Client: The site on this Xanthobacteraceae nitroreductase is mostly helical, with small alanines set among acidic and basic side chains. How does an antibody Fv cover the nonpolar patches while accommodating the charges?
The target is: MPDHGKLVPWRFILLEGEGRARAGAALADVLTQVEPDATPRRVEDERNRFLRAPVVVAVVSSAATHVKIPEIEQVLSSAAVVENLLIAATALGYGVTWLTEWPAYEPKARAALGLAEHERIAGFVYIGTATQKLEDRPRPNLDEIVTRF
The starting Fv is: VH: EVQLQESGPSLVKPSQTLSLTCSVTGDSITTKFWSWIRKFPGNKLEYMGYIFKDGSTYYHPSLKSRISITRDTSKNQYYLQLNSVTTEDTATYYCASSQLMVWGAGTTVTVSS VL: DIVLTQSPATLSVTPGDSVSLSCRASQSIGIVLHWYQQKSHESPRLLIKYADILESGIPSRFSGSGSGTDFTLSINSVETEDFGMYFCQQLLTDALTFGGGTKLEIK

The two are predicted to dock like this:
């Protein structure tokens, strides 16, 4: 009798304390390998990337071939997890920012953060003390993004 | 360039507190993580913990009840205290910079009656 | 804690031989592994960062490879100054751990 447990195609890497500096240093060294023309300033900025918040959460997609669940649905569930994390952190009174940038796409950067070959970064969620009230951003024109069938 | 040097007693009696100083030159201790590591007889290395530029610390769980890492930013020094030592704490103690890139020369501490 | 197992414990060679040292992790660590050399009465010296990145000032006869759980340090044509202890170290977590070391000694 098979167990029908729920597939969980995502996980978290918690970057706090020195882990933020270790992750930044790893990405800085990878950057010099994949972008040899990077300036010393850019390399140093990358080294310090995660030190700008007391906690950073890397949301990892572990999507893989599955007999019943398409990979695209597994990847989409990872994005929903990122959004739930943003909502939860905001509800607890923290400031929060979701970024991806080059480390999410560079295979060597993913490996330097301890990811397996099939894993992907859905996002880096920076969590810290809120410094300002939420400002609404401009809304898209609904006529431009909505079509009637 | 960054240089680190350990100083302190070479002999400590059991049940006493081991206190070591790391003097840092070539960088400010308020800019990075600063670590303590020890090497036992037999070449076993153990990471002990760090102090971060904001004064926060990490201690290895096996030492958490006995270890304290502190600093004096005006002297550009940071310190290790290890309470209630036993002969099993006999080791060469190193301080090191972030990600263990640069190590001090090491100081050997023997715990013996 | 992530356990790193180095093999062999001792490797006896003649200068000019090429050698490989193994480090195996108890779980996948991606490429988050450093290699150090420590000679008698000296502090550890960083050789290789993140599995395969040669540290500045380290001779090119040293190289690293591997990912996940299996890692190798290679020395092409060992020189007399290369004898000593070699350690791998993972830095994936705050609980940094080291391998037990490989002693490279003259035959």
């Amino acid at each position: 009798m098979p167990d029908h447990g729920k597939l969980v195609p995502w996980r978290f890497i918690l970057l706090e304390g020195e882990g933020r500096a270790r992750a930044g240093a790893a990405l800085a060294d990878v950057l010099t390998q994949v972008e040899p023309d990077a300036t010393p300033r850019r390399v140093e900025d990358e080294r310090n990337r995660f030190l700008r918040a007391p906690v950073v959460v890397a949301v990892v997609s572990s999507a893989a071939t599955h007999v019943k669940i398409p990979e695209i649905e597994q990847v989409l569930s990872s994005a929903a997890v990122v959004e739930n994390l943003l909502i939860a952190a905001t509800a607890l009174g923290y400031g929060v920012t979701w970024l991806t940038e080059w480390p999410a796409y560079e295979p060597k950067a993913r490996a330097a953060l301890g990811l397996a070959e099939h894993e992907r970064i859905a996002g880096f969620v920076y969590i810290g003390t809120a410094t300002q009230k939420l400002e609404d951003r401009p809304r898209p024109n609904l006529d431009e993004i909505v079509t009637r069938f | 360039e960054v240089q680190l040097q350990e100083s302190g007693p070479s002999l400590v009696k059991p049940s006493q507190t081991l206190s070591l100083t790391c003097s840092v030159t070539g960088d400010s201790i308020t800019t990075k993580f600063w670590s303590w590591i020890r090497k036992f007889p037999g070449n076993k290395l153990e990471y002990m913990g760090y102090i971060f530029k904001d004064g926060s610390t990490y201690y290895h769980p096996s030492l958490k009840s006995r270890i304290s890492i502190t600093r004096d930013t005006s002297k550009n020094q940071y310190y290790l205290q290890l309470n209630s030592v036993t002969t099993e704490d006999t080791a060469t103690y190193y301080c090191a910079s972030s990600q263990l890139m640069v190590w001090g020369a090491g100081t050997t501490v023997t715990v013996s009656s | 804690d992530i356990v790193l197992t180095q093999s062999p414990a001792t490797l006896s060679v003649t200068p000019g031989d090429s050698v490989s040292l193994s480090c195996r992790a108890s779980q996948s660590i991606g490429i988050v592994l450093h290699w150090y050399q420590q000679k008698s009465h000296e502090s550890p010296r960083l050789l290789i960062k993140y599995a395969d990145i040669l540290e500045s000032g380290i001779p090119s006869r040293f190289s690293g490879s591997g990912s996940g759980t299996d890692f190798t340090l290679s020395i092409n044509s060992v020189e007399t100054e290369d004898f000593g202890m070699y350690f791998c170290q993972q830095l994936l977590t705050d609980a940094l751990t080291f391998g037990g070391g490989t002693k490279l000694e003259i035959k």

Consultant: The structures and outcomes here are model predictions, so experiments might show something different. H: and L: mark the binder's heavy and light chains, each numbered sequentially, and unprefixed residues are the target's. Each variant is built on and compared with the reference, the best design so far.

Client: Take serine in place of H:Thr30, aspartate in place of H:Ser98, and asparagine in place of both H:Gln99 and H:Leu100. H:Gln99 rests on Arg22 and Ala25, H:Ser98 grazes Glu18, and the others make no lasting contact. How would you describe the impact on binding?

Consultant: Negative, most likely. No reliable pose emerges. An aspartate near Glu18 may be repelled, but four mutations share the result.

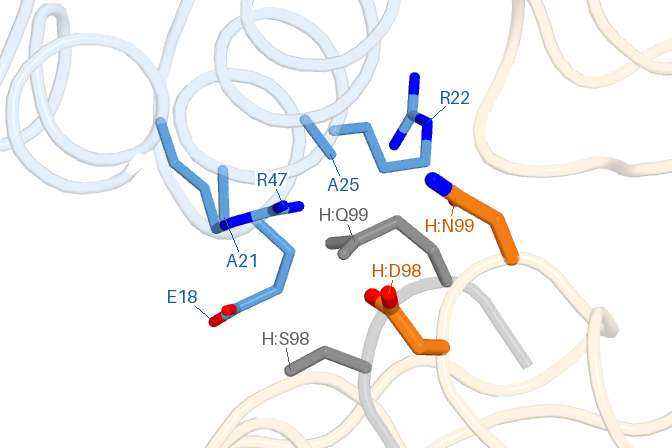
Asparagine in place of H:Gln99 and aspartate in place of H:Ser98 near Glu18, Arg22 and Ala25, with old side chains gray, new ones orange and target residues blue. Only one of the repeated predictions is pictured each time, with dashes for its possible hydrogen bonds; the text goes by what most predictions agree on, which may be fewer bonds.

Client: Can proline in place of H:Tyr50, with glutamine in place of L:Lys49, be regarded as beneficial? The tyrosine lies against Gly17 and Glu18, hydrogen bonding to the latter's backbone, and the lysine forms a salt bridge with Asp29.

Consultant: No, the pair is predicted to be detrimental, and the binding mode becomes uncertain. Proline lacks the aromatic ring and glutamine the charge, so either loss could matter.

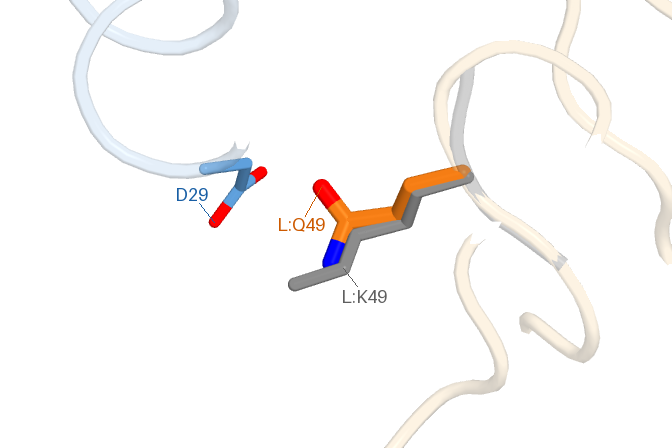
Glutamine in place of L:Lys49 beside Asp29, overlaid on the reference pose.

Client: Consider valine in place of L:Gly30, phenylalanine in place of L:Tyr50, arginine in place of L:Ile53 and phenylalanine in place of L:Asp94. The glycine brushes Ala111, Gly114 and Leu115. The tyrosine hydrogen bonds to the Ala26 backbone, the isoleucine touches Asp29 and Gln33, and the aspartate pairs with Arg22. Can this variant out-bind the reference?

Consultant: No, it is predicted to fall short, with no dependable placement. Giving up a hydroxyl and a salt bridge together is one possible cause.

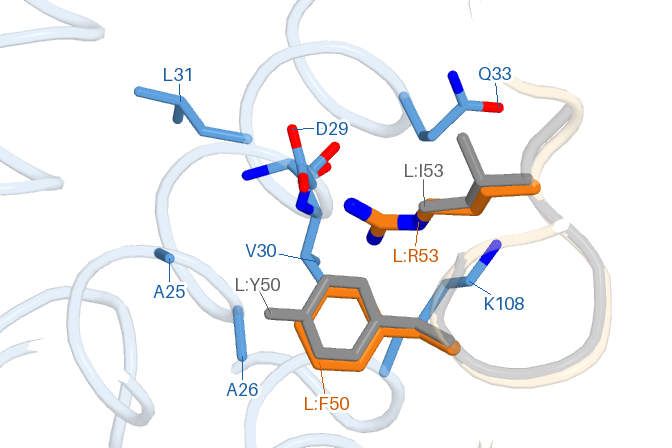
Arginine in place of L:Ile53 and phenylalanine in place of L:Tyr50 near Ala26, Asp29 and Gln33, overlaid on the reference pose.

Client: What is the impact of threonine in place of H:Tyr50, aspartate in place of both H:Ser98 and L:Lys49, and leucine in place of L:Ile31? Those positions face Gly17, Glu18 and Asp29, while L:Ile31 covers Lys108, Ala111 and Ala112.

Consultant: Probably negative for binding, and the pose is unresolved. Both new aspartates would face acidic target residues, which suggests repulsion, though no mutation is isolated.

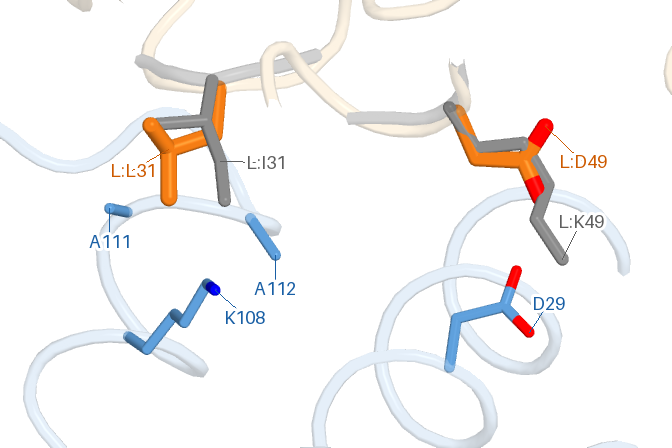
Leucine in place of L:Ile31 and aspartate in place of L:Lys49 near Asp29, Lys108, Ala111 and Ala112, overlaid on the reference pose.

Client: Is tryptophan in place of H:Phe33, with asparagine in place of H:Gln99, beneficial? The phenylalanine sits on Gly17, Glu18 and Ala21, and the glutamine on Arg22 and Ala25.

Consultant: Yes, the prediction is favorable, and this becomes the reference. H:Trp33 hydrogen bonds to Glu18 and covers Glu18, Ala21 and Arg22, while H:Phe52 now meets Gly17, Glu18 and Ala21. H:Asn99 only skims Arg22 and Ala25. Indole offers a broad face and an NH donor, which plausibly suits a glutamate beside an alanine, but the two mutations share the credit.

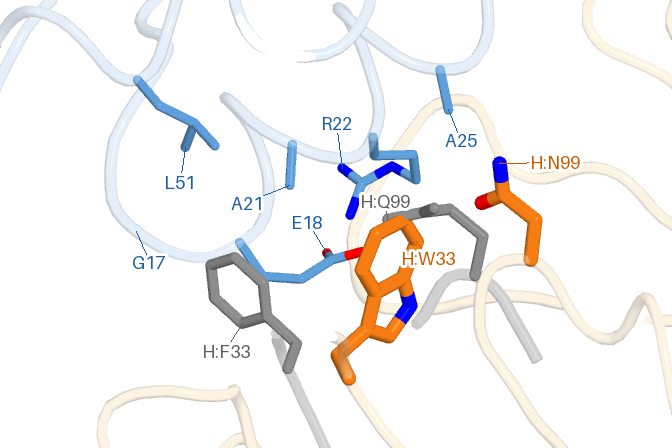
Tryptophan in place of H:Phe33 and asparagine in place of H:Gln99 near Glu18, Ala21, Arg22 and Ala25.

Client: Now take phenylalanine in place of H:Trp33, aspartate in place of H:Ser98, threonine in place of H:Asn99 and tyrosine in place of H:Met101. Of these, only the tryptophan makes substantial contact, around Glu18. Can this out-bind the reference?

Consultant: No, it is expected to fall far short, and it has no trustworthy pose. Losing the indole's hydrogen bond may contribute.

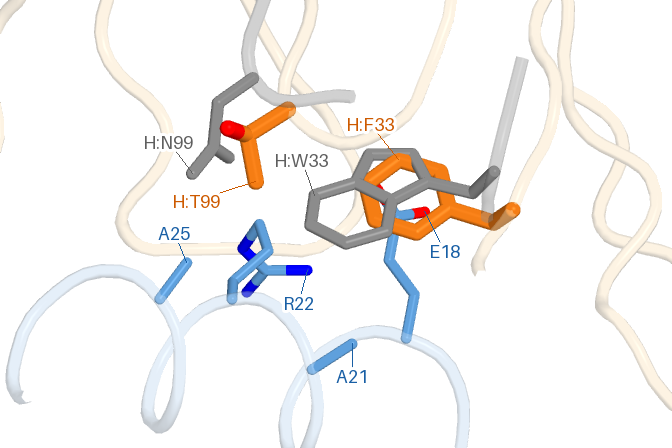
Phenylalanine in place of H:Trp33 and threonine in place of H:Asn99 near Glu18, Ala21, Arg22 and Ala25.

Client: How would you describe the impact of methionine in place of L:Ile53, which touches Asp29 and Gln33?

Consultant: Positive, most likely, and the mutation is carried forward. L:Met53 keeps both contacts and adds Val30 and Lys108. Its longer, unbranched chain presumably reaches nonpolar surface that isoleucine cannot.

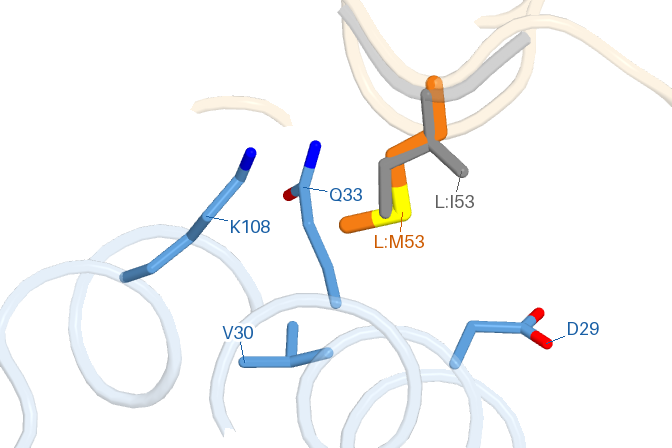
Methionine in place of L:Ile53 among Asp29, Val30, Gln33 and Lys108.

Client: Would binding benefit from serine in place of H:Thr30, phenylalanine in place of H:Trp33, glutamate in place of H:Met101 and isoleucine in place of L:Met53? The tryptophan and L:Met53 hold the contacts just described, and the other two stay clear of the target.

Consultant: No, this is predicted to be highly detrimental, with no settled pose. Reversing mutations from both earlier gains is the likeliest explanation.

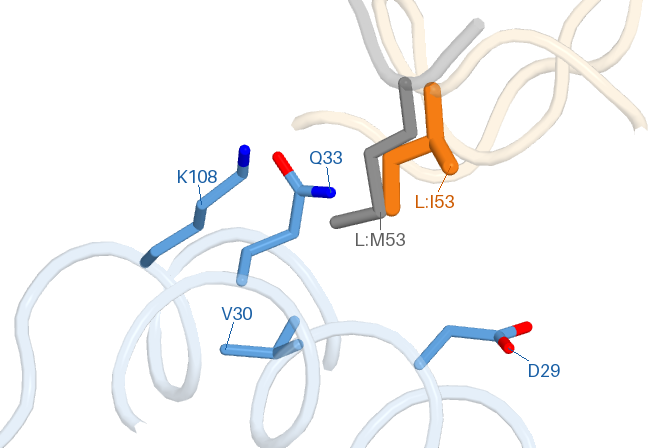
Isoleucine in place of L:Met53 near Asp29, Val30, Gln33 and Lys108.

Client: L:Tyr50 lies over Ala26 and Asp29, and L:Asp52 pairs with Lys108. Can a variant with glutamine in place of the former and leucine in place of the latter out-bind the reference?

Consultant: No, it falls far short in the predictions, which cannot place it reliably. Removing a ring and a charge partner together probably undermines this loop's hold.

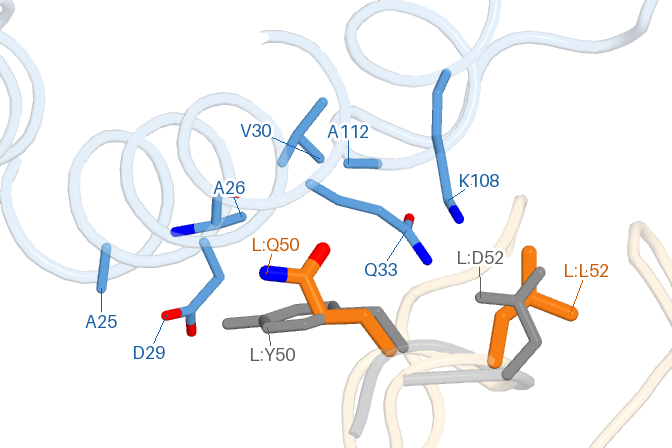
Glutamine in place of L:Tyr50 and leucine in place of L:Asp52 near Ala26, Asp29 and Lys108, overlaid on the reference pose.

Client: L:Asp94 forms a salt bridge with Arg22 but also sits near the like-charged Glu18. What is the impact of leucine in its place?

Consultant: Strongly negative, most likely, and the pose is uncertain. In this background, the salt bridge seems to be worth more than relief from repulsion.

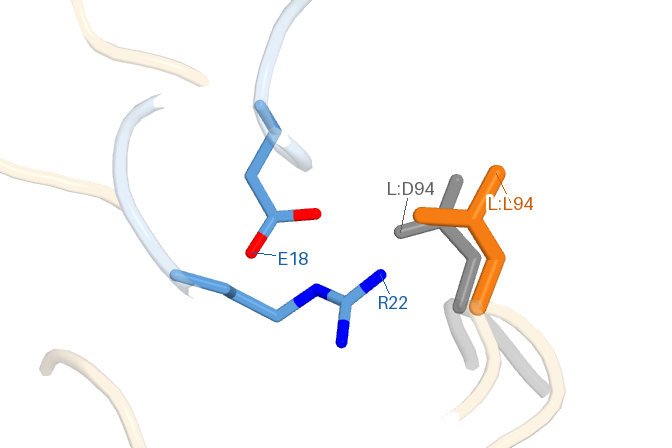
Leucine in place of L:Asp94 near Glu18 and Arg22.

Client: Can arginine in place of L:Gly30, which lightly touches Ala111, Gly114 and Leu115, be regarded as beneficial?

Consultant: No, the modelled effect is very detrimental, with no credible pose. There may be little room for a side chain, or the loop may need glycine's backbone freedom.

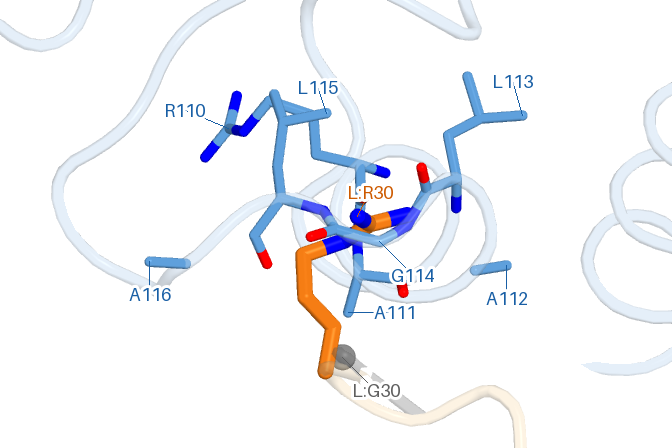
Arginine in place of L:Gly30 near Ala111, Gly114 and Leu115, overlaid on the reference pose.

Client: Can serine in place of H:Thr30, with valine in place of L:Glu55, out-bind the reference? Neither original residue has a steady contact.

Consultant: Yes, it is predicted to, and both mutations are kept. Neither new residue engages the target, so contacts do not explain the gain.

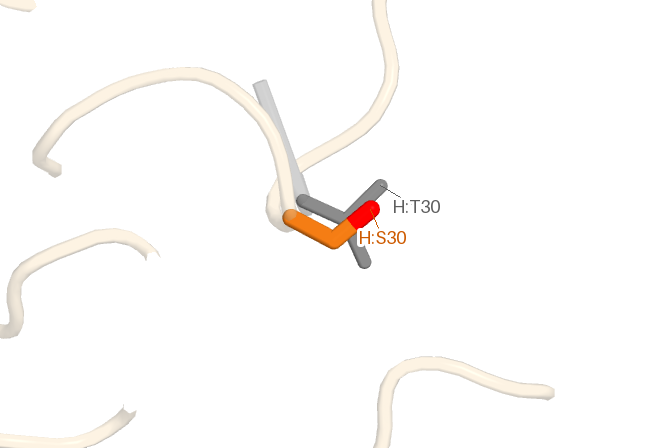
Serine in place of H:Thr30, with no target residue near enough to draw.

Client: What is the impact of alanine in place of L:Gly30, near Gly114, together with phenylalanine in place of L:Tyr50, which covers Ala26 and Asp29?

Consultant: Very negative for predicted binding, leaving no clear pose. Even a methyl group may be unwelcome at the first position, or the hydroxyl may matter at the second.

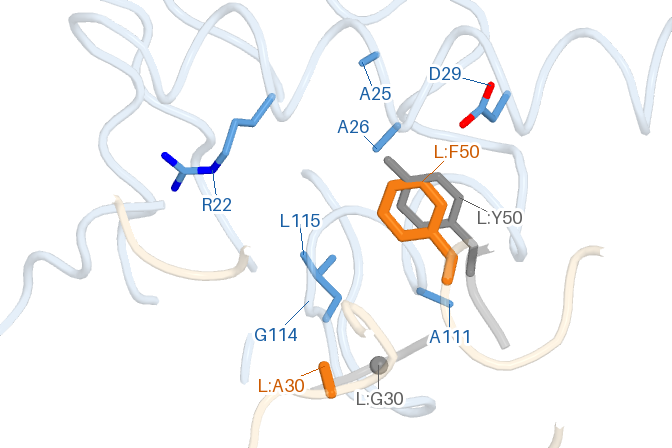
Phenylalanine in place of L:Tyr50 and alanine in place of L:Gly30 near Ala26, Asp29, Ala111 and Gly114.

Client: Consider phenylalanine in place of H:Tyr50, threonine in place of H:Leu100, and leucine in place of both H:Lys53 and L:Asp94. The tyrosine rests on Glu18, the lysine grazes Leu51, the aspartate pairs with Arg22, and H:Leu100 has no regular partner. Is this beneficial?

Consultant: Yes, it is computed to be, and it becomes the reference. H:Phe50 stays on Glu18, H:Leu53 and H:Thr100 make no lasting contact, and L:Leu94 just brushes Glu18 and Arg22. L:Leu92 gains contact with Gly114. Leucine in place of L:Asp94 fares badly alone, so its effect apparently depends on the surrounding sequence, in a way these contacts leave unexplained.

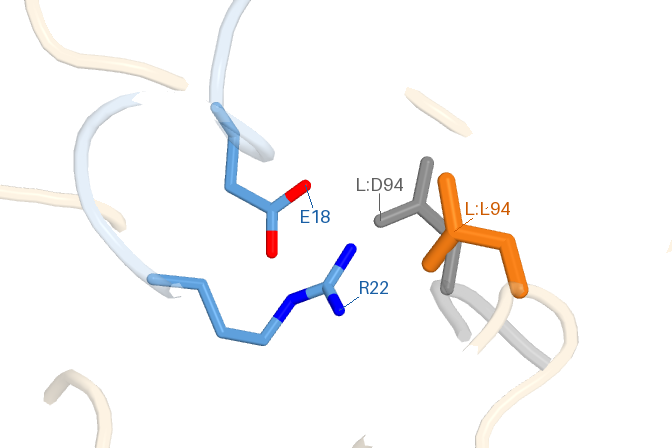
Leucine in place of L:Asp94 beside Glu18 and Arg22.

Client: Take glycine in place of H:Lys32, tyrosine in place of H:Phe50, glutamate in place of H:Met101 and proline in place of L:Ala95. Only the phenylalanine touches the target, at Glu18. Can this out-bind the reference?

Consultant: Yes, in the predictions it can, and all four are retained. H:Tyr50 keeps that contact, the glycine and proline make none, and H:Glu101 sits near Asp29, a seemingly unfavorable pairing. Altered loop shape might be responsible, but the contacts offer no explanation.

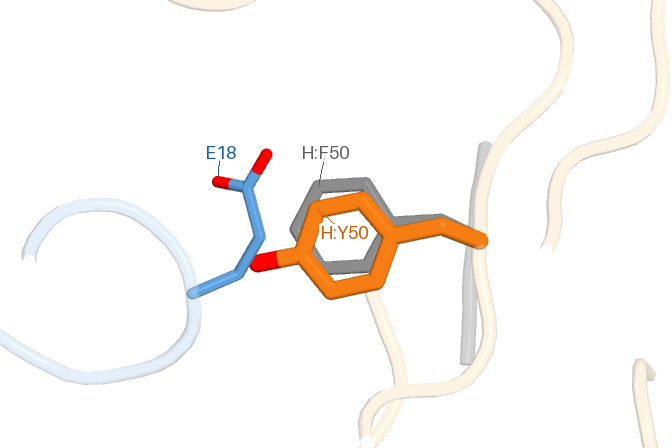
Tyrosine in place of H:Phe50 beside Glu18.

Client: How would you describe the impact of phenylalanine in place of L:Gly30, still skimming Ala111, Gly114 and Leu115?

Consultant: Negative, most likely. The ring meets Gly114, Leu115 and Ala116, and L:Lys49 gains packing against Asp29. However, the hydrogen bonds from L:Ile31 to Ala111 and L:Tyr50 to Ala26 disappear, as does the L:Leu92 contact with Gly114. The added bulk seems to displace its neighbors.

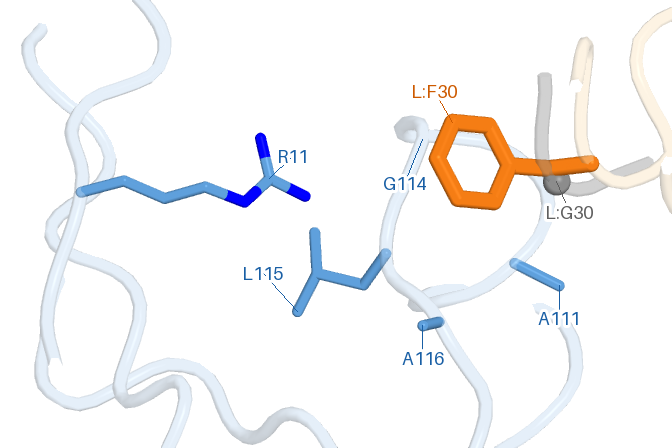
Phenylalanine in place of L:Gly30 near Ala111, Gly114, Leu115 and Ala116.

Client: Is histidine in place of H:Phe52, which covers Gly17, Glu18 and Ala21, beneficial?

Consultant: No, it is predicted to be severely detrimental. Histidine keeps only Glu18, and L:Tyr50 loses its hydrogen bond to Ala26. A smaller, more polar ring probably suits the glycine and alanine surface poorly.

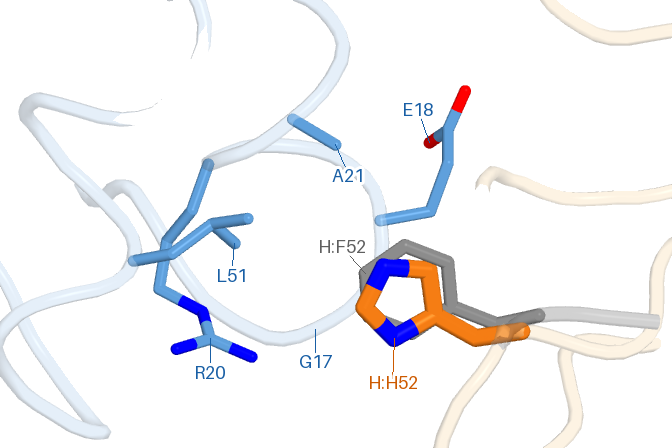
Histidine in place of H:Phe52 near Gly17, Glu18 and Ala21.

Client: Which design comes out best overall?

Consultant: The variant that introduces H:Gly32, H:Glu101 and L:Pro95 and restores H:Tyr50. It is predicted to bind far better than the start, with a confidently modelled interface.
Its sequence is: VH: EVQLQESGPSLVKPSQTLSLTCSVTGDSISTGWWSWIRKFPGNKLEYMGYIFLDGSTYYHPSLKSRISITRDTSKNQYYLQLNSVTTEDTATYYCASSNTEVWGAGTTVTVSS VL: DIVLTQSPATLSVTPGDSVSLSCRASQSIGIVLHWYQQKSHESPRLLIKYADMLVSGIPSRFSGSGSGTDFTLSINSVETEDFGMYFCQQLLTLPLTFGGGTKLEIK

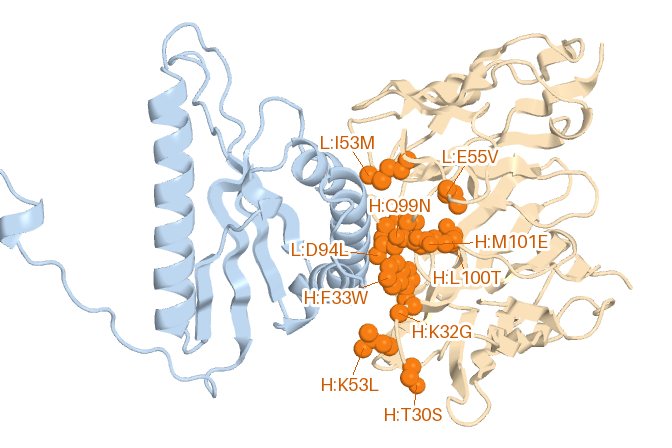
The final complex, with the target pale blue, the binder pale orange and side chains that differ from the start as orange spheres.

Client: So what does this target want from a binder?

Consultant: The predictions favor aromatic rings around Gly17, Glu18 and Ala21: H:Trp33 with its hydrogen bond, nonpolar H:Phe52, and tyrosine or phenylalanine at H:50. Along the same helix, L:Tyr50 bonds to the Ala26 backbone and flexible L:Met53 reaches Val30. Opposite charges pair L:Lys49 with Asp29 and L:Asp52 with Lys108, though neither is varied alone. Arg22 is held by the backbones of L:Leu91 and L:Leu92, while L:Ile31 and L:Val32 supply nonpolar cover around Ala112.

They disfavor bulk at L:Gly30 and histidine in place of H:Phe52. Aspartate in place of H:Ser98 appears only in poorer variants, always with other mutations. Removing the charge of L:Asp94 is costly alone and tolerated in a later combination, so it needs judging in context.